# Changing a minibinder against a Roadblock/LAMTOR2 protein

The target is a Roadblock/LAMTOR2 domain-containing protein from a Planctomycetaceae bacterium.

Target sequence: MSSIAQLEETLGEAVTTGKIGTVVSIRALLHLPGEQADLETAASVVLGLAGRLIGSDSGSLVTRGQESGRQLNLLVGLDVGGILSVSVTRGSSSQVELVLVVVGNHGVIRLEGAELAEEMGLSEESFAGPDDSWLERISGSVNTGTS

Starting binder, the first parent sequence: SFEEFREMVEQLARMMQEIRKKYGVPAEDVLEFVQDFIEDYAKQYGVPSLPFEVEMDEDDNLILKEV

All structures here are predicted, and every statement about binding is computed from them rather than measured.

## Mutant 1

What do the binder changes Glu4Ala, Met15Phe and Asp40Gln do? Glu4 grazes target Arg64, Met15 rests on target Leu75 and Ile83, and Asp40 touches target Leu29 and hydrogen-bonds to Gln71.

They are expected to reduce affinity. No reliable bound structure emerges to show which change is responsible.

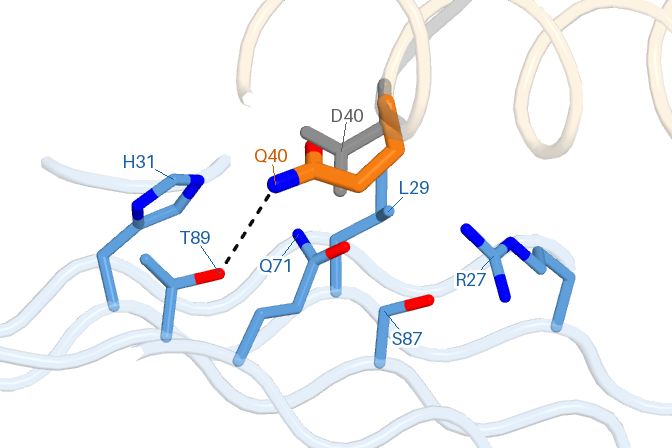
Asp40Gln (old side chain gray, new orange) near target Arg27, Leu29 and Gln71 (blue). In every panel, a dashed line is a polar contact in that particular model; the text follows the consensus of the predictions, so the two can differ.

## Mutant 2

How do Ile19Val, Asp36Gly and Gln44Asp fare? Ile19 contacts target Val24, Gly81 and Ile83, Asp36 forms a salt bridge with target Arg110, and Gln44 lies against target Gln71 and Thr89.

The set is predicted to be harmless, and the parent sequence stays. Asp44 hydrogen-bonds to target Gln71 and Thr89, while binder Asp40 gains a salt bridge to target Arg27. These may offset the lost bridge to Arg110.

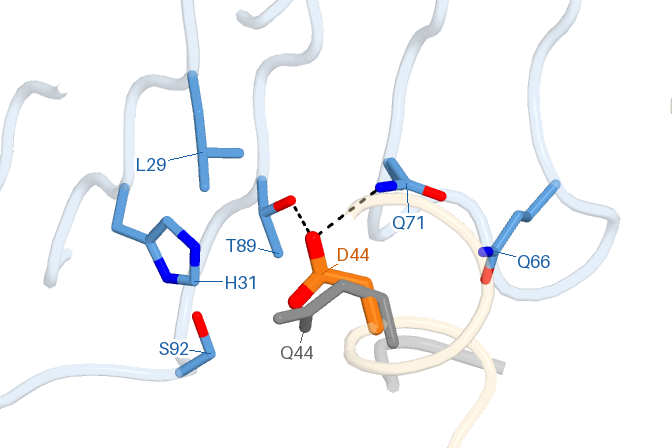
Gln44Asp near target Gln71 and Thr89.

## Mutant 3

What if Met16Lys accompanies Ile19Val? Both original residues touch target Ile83, and Ile19 also meets target Val24 and Gly81.

This mutant is predicted to bind more weakly, and its placement is uncertain. Since Val19 is tolerated in mutant 2, the likelier cause is lysine's charge beside hydrophobic Ile83.

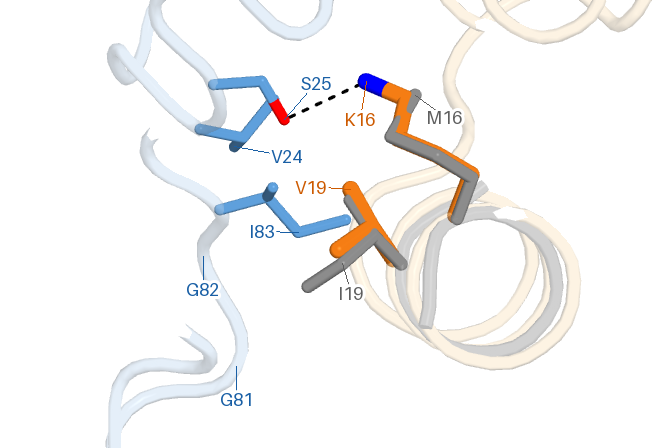
Ile19Val and Met16Lys near target Val24, Gly81 and Ile83.

## Mutant 4

What follows from Gln11Ile and Tyr45Phe? Gln11 sits against target Leu75, and Tyr45 against target Gln66.

The pair is predicted to be harmful. Without a dependable model of the complex, contacts cannot explain why.

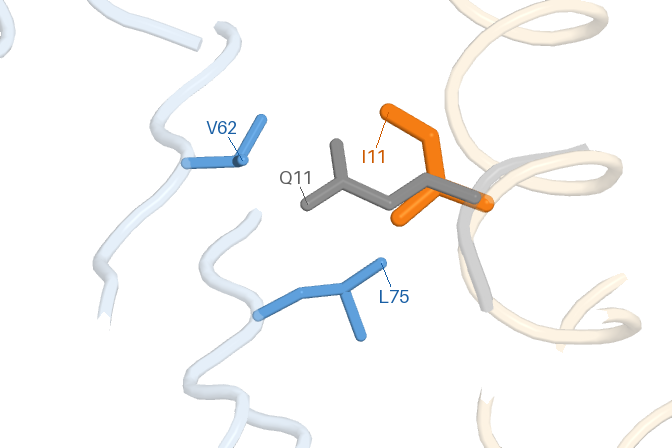
Gln11Ile near target Val62 and Leu75.

## Mutant 5

How does the binder respond to Asp36Ser and Asp40Leu? Asp36 pairs with target Arg110, while Asp40 meets target Leu29 and Gln71.

Weaker binding is predicted, with no clear docking position. Removing two negative charges near target Arg27 and Arg110 plausibly costs electrostatic attraction.

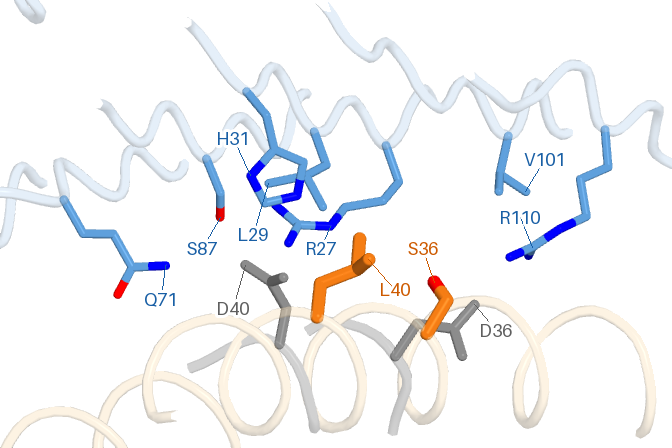
Asp40Leu and Asp36Ser near target Arg27, Gln71 and Arg110.

## Mutant 6

What is the effect of Glu4Lys and Tyr23Phe? Glu4 brushes target Arg64. Tyr23 lies on target Thr22 and Val24, and its backbone hydrogen-bonds to target Asn105.

Predicted affinity is about the same, so the parent sequence stays. Lys4 still only brushes Arg64, and Phe23 retains just the Val24 contact, suggesting that the tyrosine hydroxyl adds little.

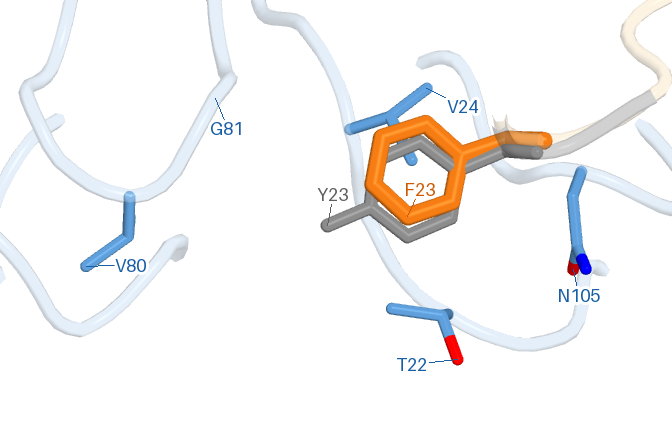
Tyr23Phe near target Thr22, Val24 and Asn105.

## Mutant 7

What happens when Tyr23Phe joins Tyr45Asn and Leu64Val? Tyr23 meets target Thr22, Val24 and Asn105, Tyr45 leans on target Gln66, and Leu64, in a binder strand, has no lasting target contact.

The mutant is predicted to bind more tightly and becomes the parent sequence. Phe23 keeps the tyrosine's contacts, and Asn45 hydrogen-bonds to Gln66. Pairing two amides may explain the gain, though no change is tested alone.

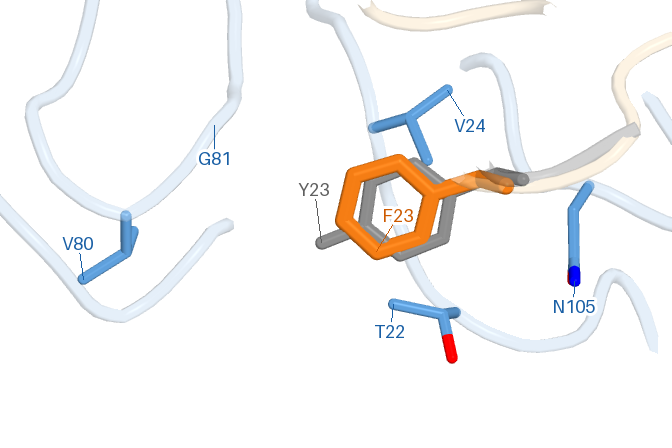
Tyr23Phe near target Thr22, Val24 and Asn105.

## Mutant 8

What do Phe33Met, Phe37Tyr and Gln44Asn do in the second helix? Phe33 covers target Ser25, Ile26, Arg27, Ser85 and Val103, Phe37 touches target Arg27, and Gln44 meets target Gln71 and Thr89.

They are expected to reduce affinity sharply, leaving no trustworthy bound arrangement. Losing the flat Phe33 ring against the target's sheet may contribute, as may the added hydroxyl at binder position 37.

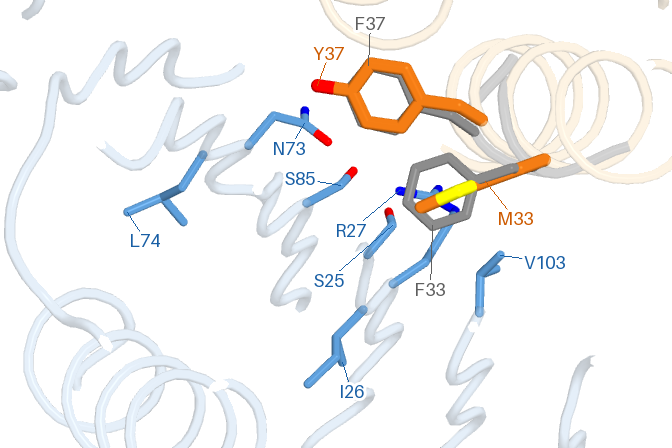
Phe33Met and Phe37Tyr near target Arg27, Ser85 and Val103.

## Mutant 9

How do Lys22Ser and Phe33Asn turn out? Lys22 just reaches target Val80, while Phe33 spans the target's sheet from Ser25 to Val103.

These changes are predicted to be harmful. Ser22 makes no steady contact, and Asn33 hydrogen-bonds to target Arg27 but loses the ring's other partners. One polar bond probably cannot replace such broad packing.

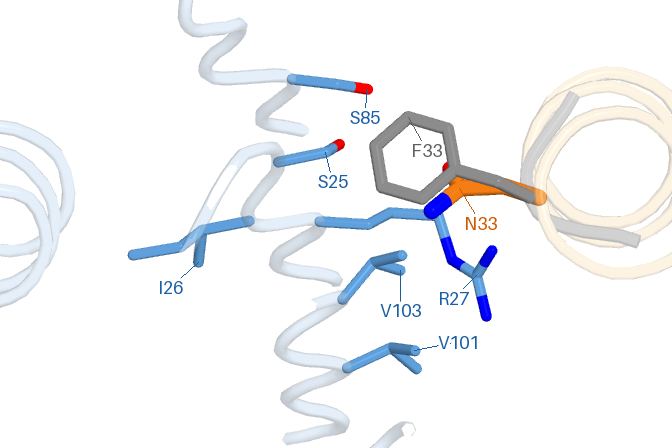
Phe33Asn near target Ser25, Arg27 and Val103.

## Mutant 10

What about Met15Phe with Phe33Gly? Met15 contacts target Leu75 and Ile83, and Phe33 lies across the strands bearing target Arg27, Ser85 and Val103.

Far weaker binding is predicted, and the binder cannot be placed with confidence. Glycine removes the ring and tends to destabilize helices, though the bulkier Phe15 may share the blame.

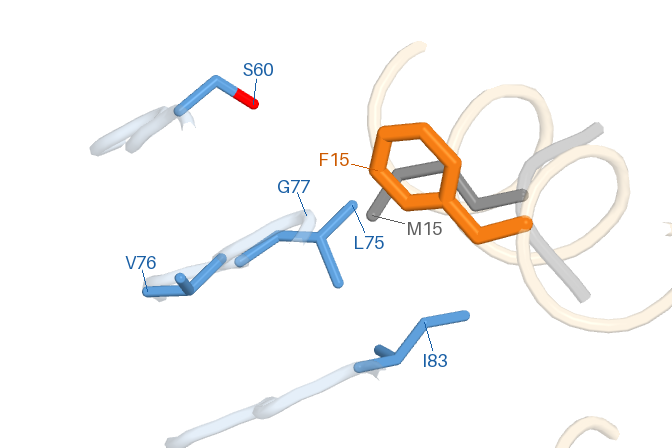
Met15Phe near target Leu75 and Ile83.

## Mutant 11

Where do Phe23Met and Phe37Tyr lead? Phe23 meets target Thr22, Val24 and Asn105, and Phe37 rests on target Arg27.

The pair is predicted to be very harmful, with no reliable complex. Tyr37 also appears in mutant 8, hinting that its hydroxyl fits poorly, but Met23 cannot be ruled out.

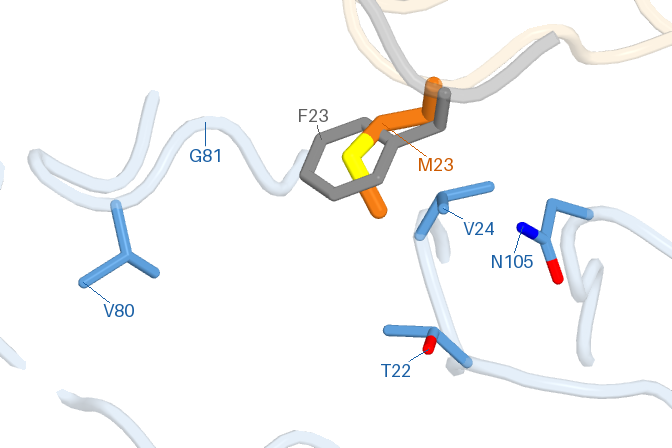
Phe23Met near target Thr22, Val24 and Asn105.

## Mutant 12

What do the hydrophobic changes Met8Ile and Ile19Leu bring? Met8 reaches target Val62, Arg64, Asn73, Leu74 and Leu75, while Ile19 contacts target Val24, Gly81, Gly82 and Ile83.

Affinity is expected to fall. Leu19 keeps the same partners, but Ile8 loses Asn73 and Leu74, suggesting that methionine's flexible reach matters.

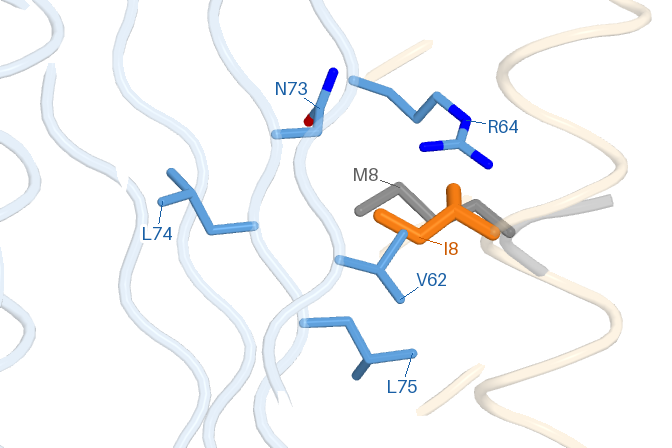
Met8Ile near target Val62, Asn73, Leu74 and Leu75.

## Mutant 13

How do Glu4Thr, Met8Phe and Phe37Tyr compare with the parent sequence? Glu4 skims target Arg64, Met8 nestles between the strands bearing target Val62 and Leu75, and Phe37 touches target Arg27.

This mutant is predicted to bind much more weakly, and its contacts are unresolved. Tyr37 is again a suspect, and a rigid ring may fit badly in place of Met8.

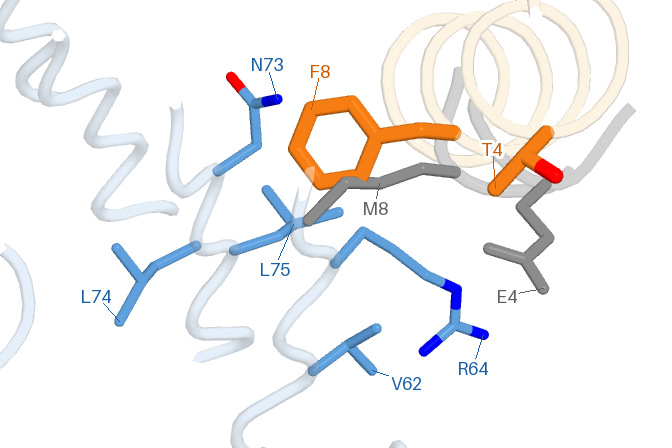
Met8Phe and Glu4Thr near target Val62, Arg64 and Leu75.

## Mutant 14

What results from Val25Ile and Asp36Phe? Val25, in the binder's loop, touches target Val24 and Asn105. Asp36 contacts target Arg27 and bridges to Arg110.

They are expected to reduce affinity greatly, and no convincing bound structure appears. Because mutant 2 tolerates losing the salt bridge, added bulk at either position may be part of the cause.

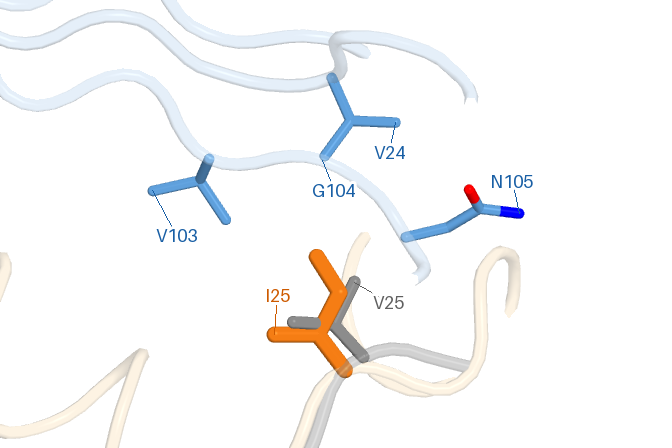
Val25Ile near target Val24 and Asn105.

## Mutant 15

What happens with Phe5Leu and Asp36Gly? Phe5 has no stable target contact, whereas Asp36 engages target Arg27 and Arg110.

The prediction is weaker binding. Gly36 makes a backbone hydrogen bond to Arg27, but the Arg110 salt bridge is gone. Other changes may have compensated for that loss in mutant 2, or Leu5 may disturb the binder's fold.

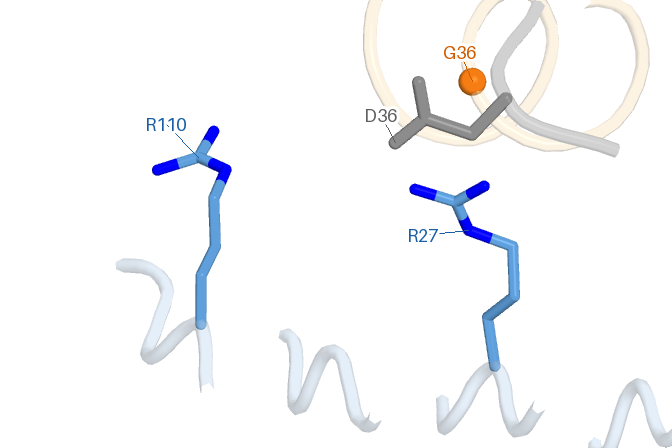
Asp36Gly near target Arg27 and Arg110.

## Mutant 16

How do Val25Lys and Asp29Ala affect the interface? Val25 sits against target Val24 and Asn105, and Asp29 against target Val108.

Together they are predicted to be harmful. Lys25 reaches target Val103 and hydrogen-bonds to the Gly104 backbone, but Ala29 loses contact. Binder Ile19 and Phe23 also lose contacts, suggesting that this end of the interface loosens.

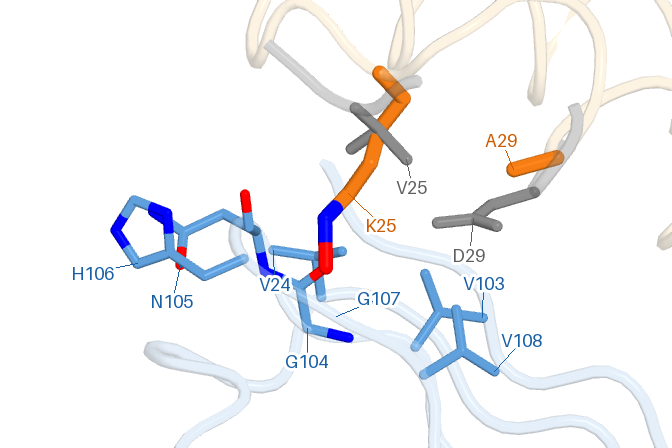
Val25Lys and Asp29Ala near target Val24, Gly104 and Val108.

## Mutant 17

What comes of Phe23Val and Gln44Asp? Phe23 meets target Thr22, Val24 and Asn105, while Gln44 rests on target Gln71 and Thr89.

They are expected to enhance affinity greatly, and both enter the parent sequence. Val23 fits against Val24 and Asn105, and Asp44 hydrogen-bonds to target His31 and Gln71. A short carboxylate seems to suit this polar patch, but mutant 2 carries it without a net gain, so Val23 may matter too.

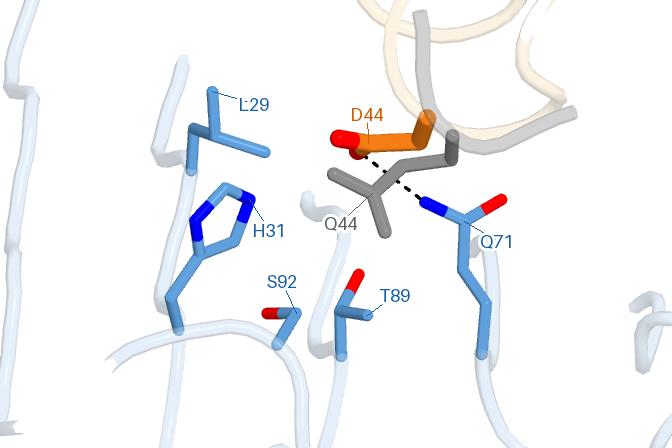
Gln44Asp near target His31, Gln71 and Thr89.

## Mutant 18

What do Gln11Leu and Ile63Val do? Gln11 touches target Leu75, and Ile63, in a binder strand, has no persistent target contact.

The pair is predicted to be helpful and is carried forward. Leu11 contacts target Val62 as well as Leu75, plausibly extending the hydrophobic packing. Isoleucine here belongs to a mutant predicted to bind more weakly, so shape or helix preference may matter, though accompanying changes cloud both results.

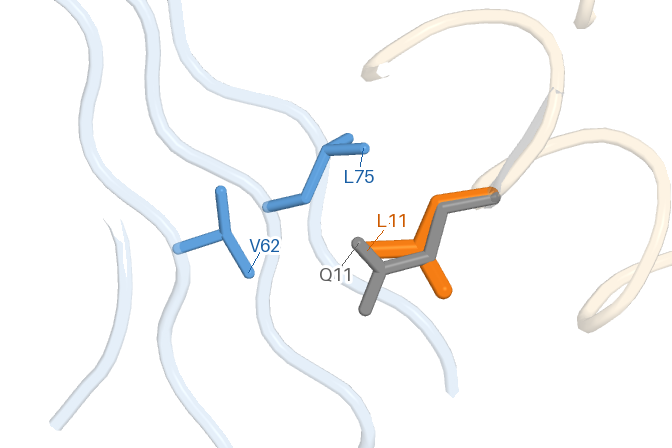
Gln11Leu near target Val62 and Leu75.

## What the predictions favor

The best design is mutant 18, predicted to bind far more tightly than the start. It carries Gln11Leu, Tyr23Val, Gln44Asp, Tyr45Asn, Ile63Val and Leu64Val.

Final sequence: SFEEFREMVELLARMMQEIRKKVGVPAEDVLEFVQDFIEDYAKDNGVPSLPFEVEMDEDDNLVVKEV

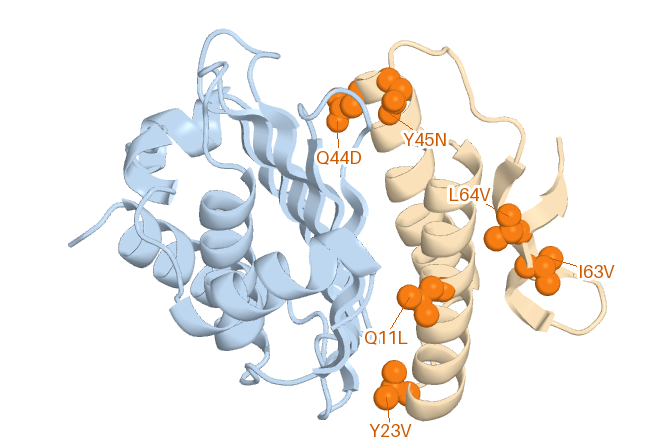
The final complex, with the target pale blue, the binder pale orange and side chains that differ from the start as orange spheres.

The predictions favor two helices laid across the target's sheet. The first presents nonaromatic, hydrophobic side chains: binder Met8, Leu11 and Leu12 around target Leu75, Met15 and Met16 on target Ile83, and Ile19, Val23 and the loop's Val25 near target Val24 and Asn105.

The second combines rings with polar groups. Binder Phe33 and Phe37 cover the sheet, Asp36 and Asp40 pair with target Arg110 and Arg27, and the short Asp44 and Asn45 hydrogen-bond to target His31, Gln71 and Gln66.

Since the changes come in groups, single-position lessons remain inferences. In the binder, the predictions argue against replacing Phe33 or Met8, removing both acids at 36 and 40, and introducing tyrosine at 37, phenylalanine at 15 or 36, or lysine at 16 or 25.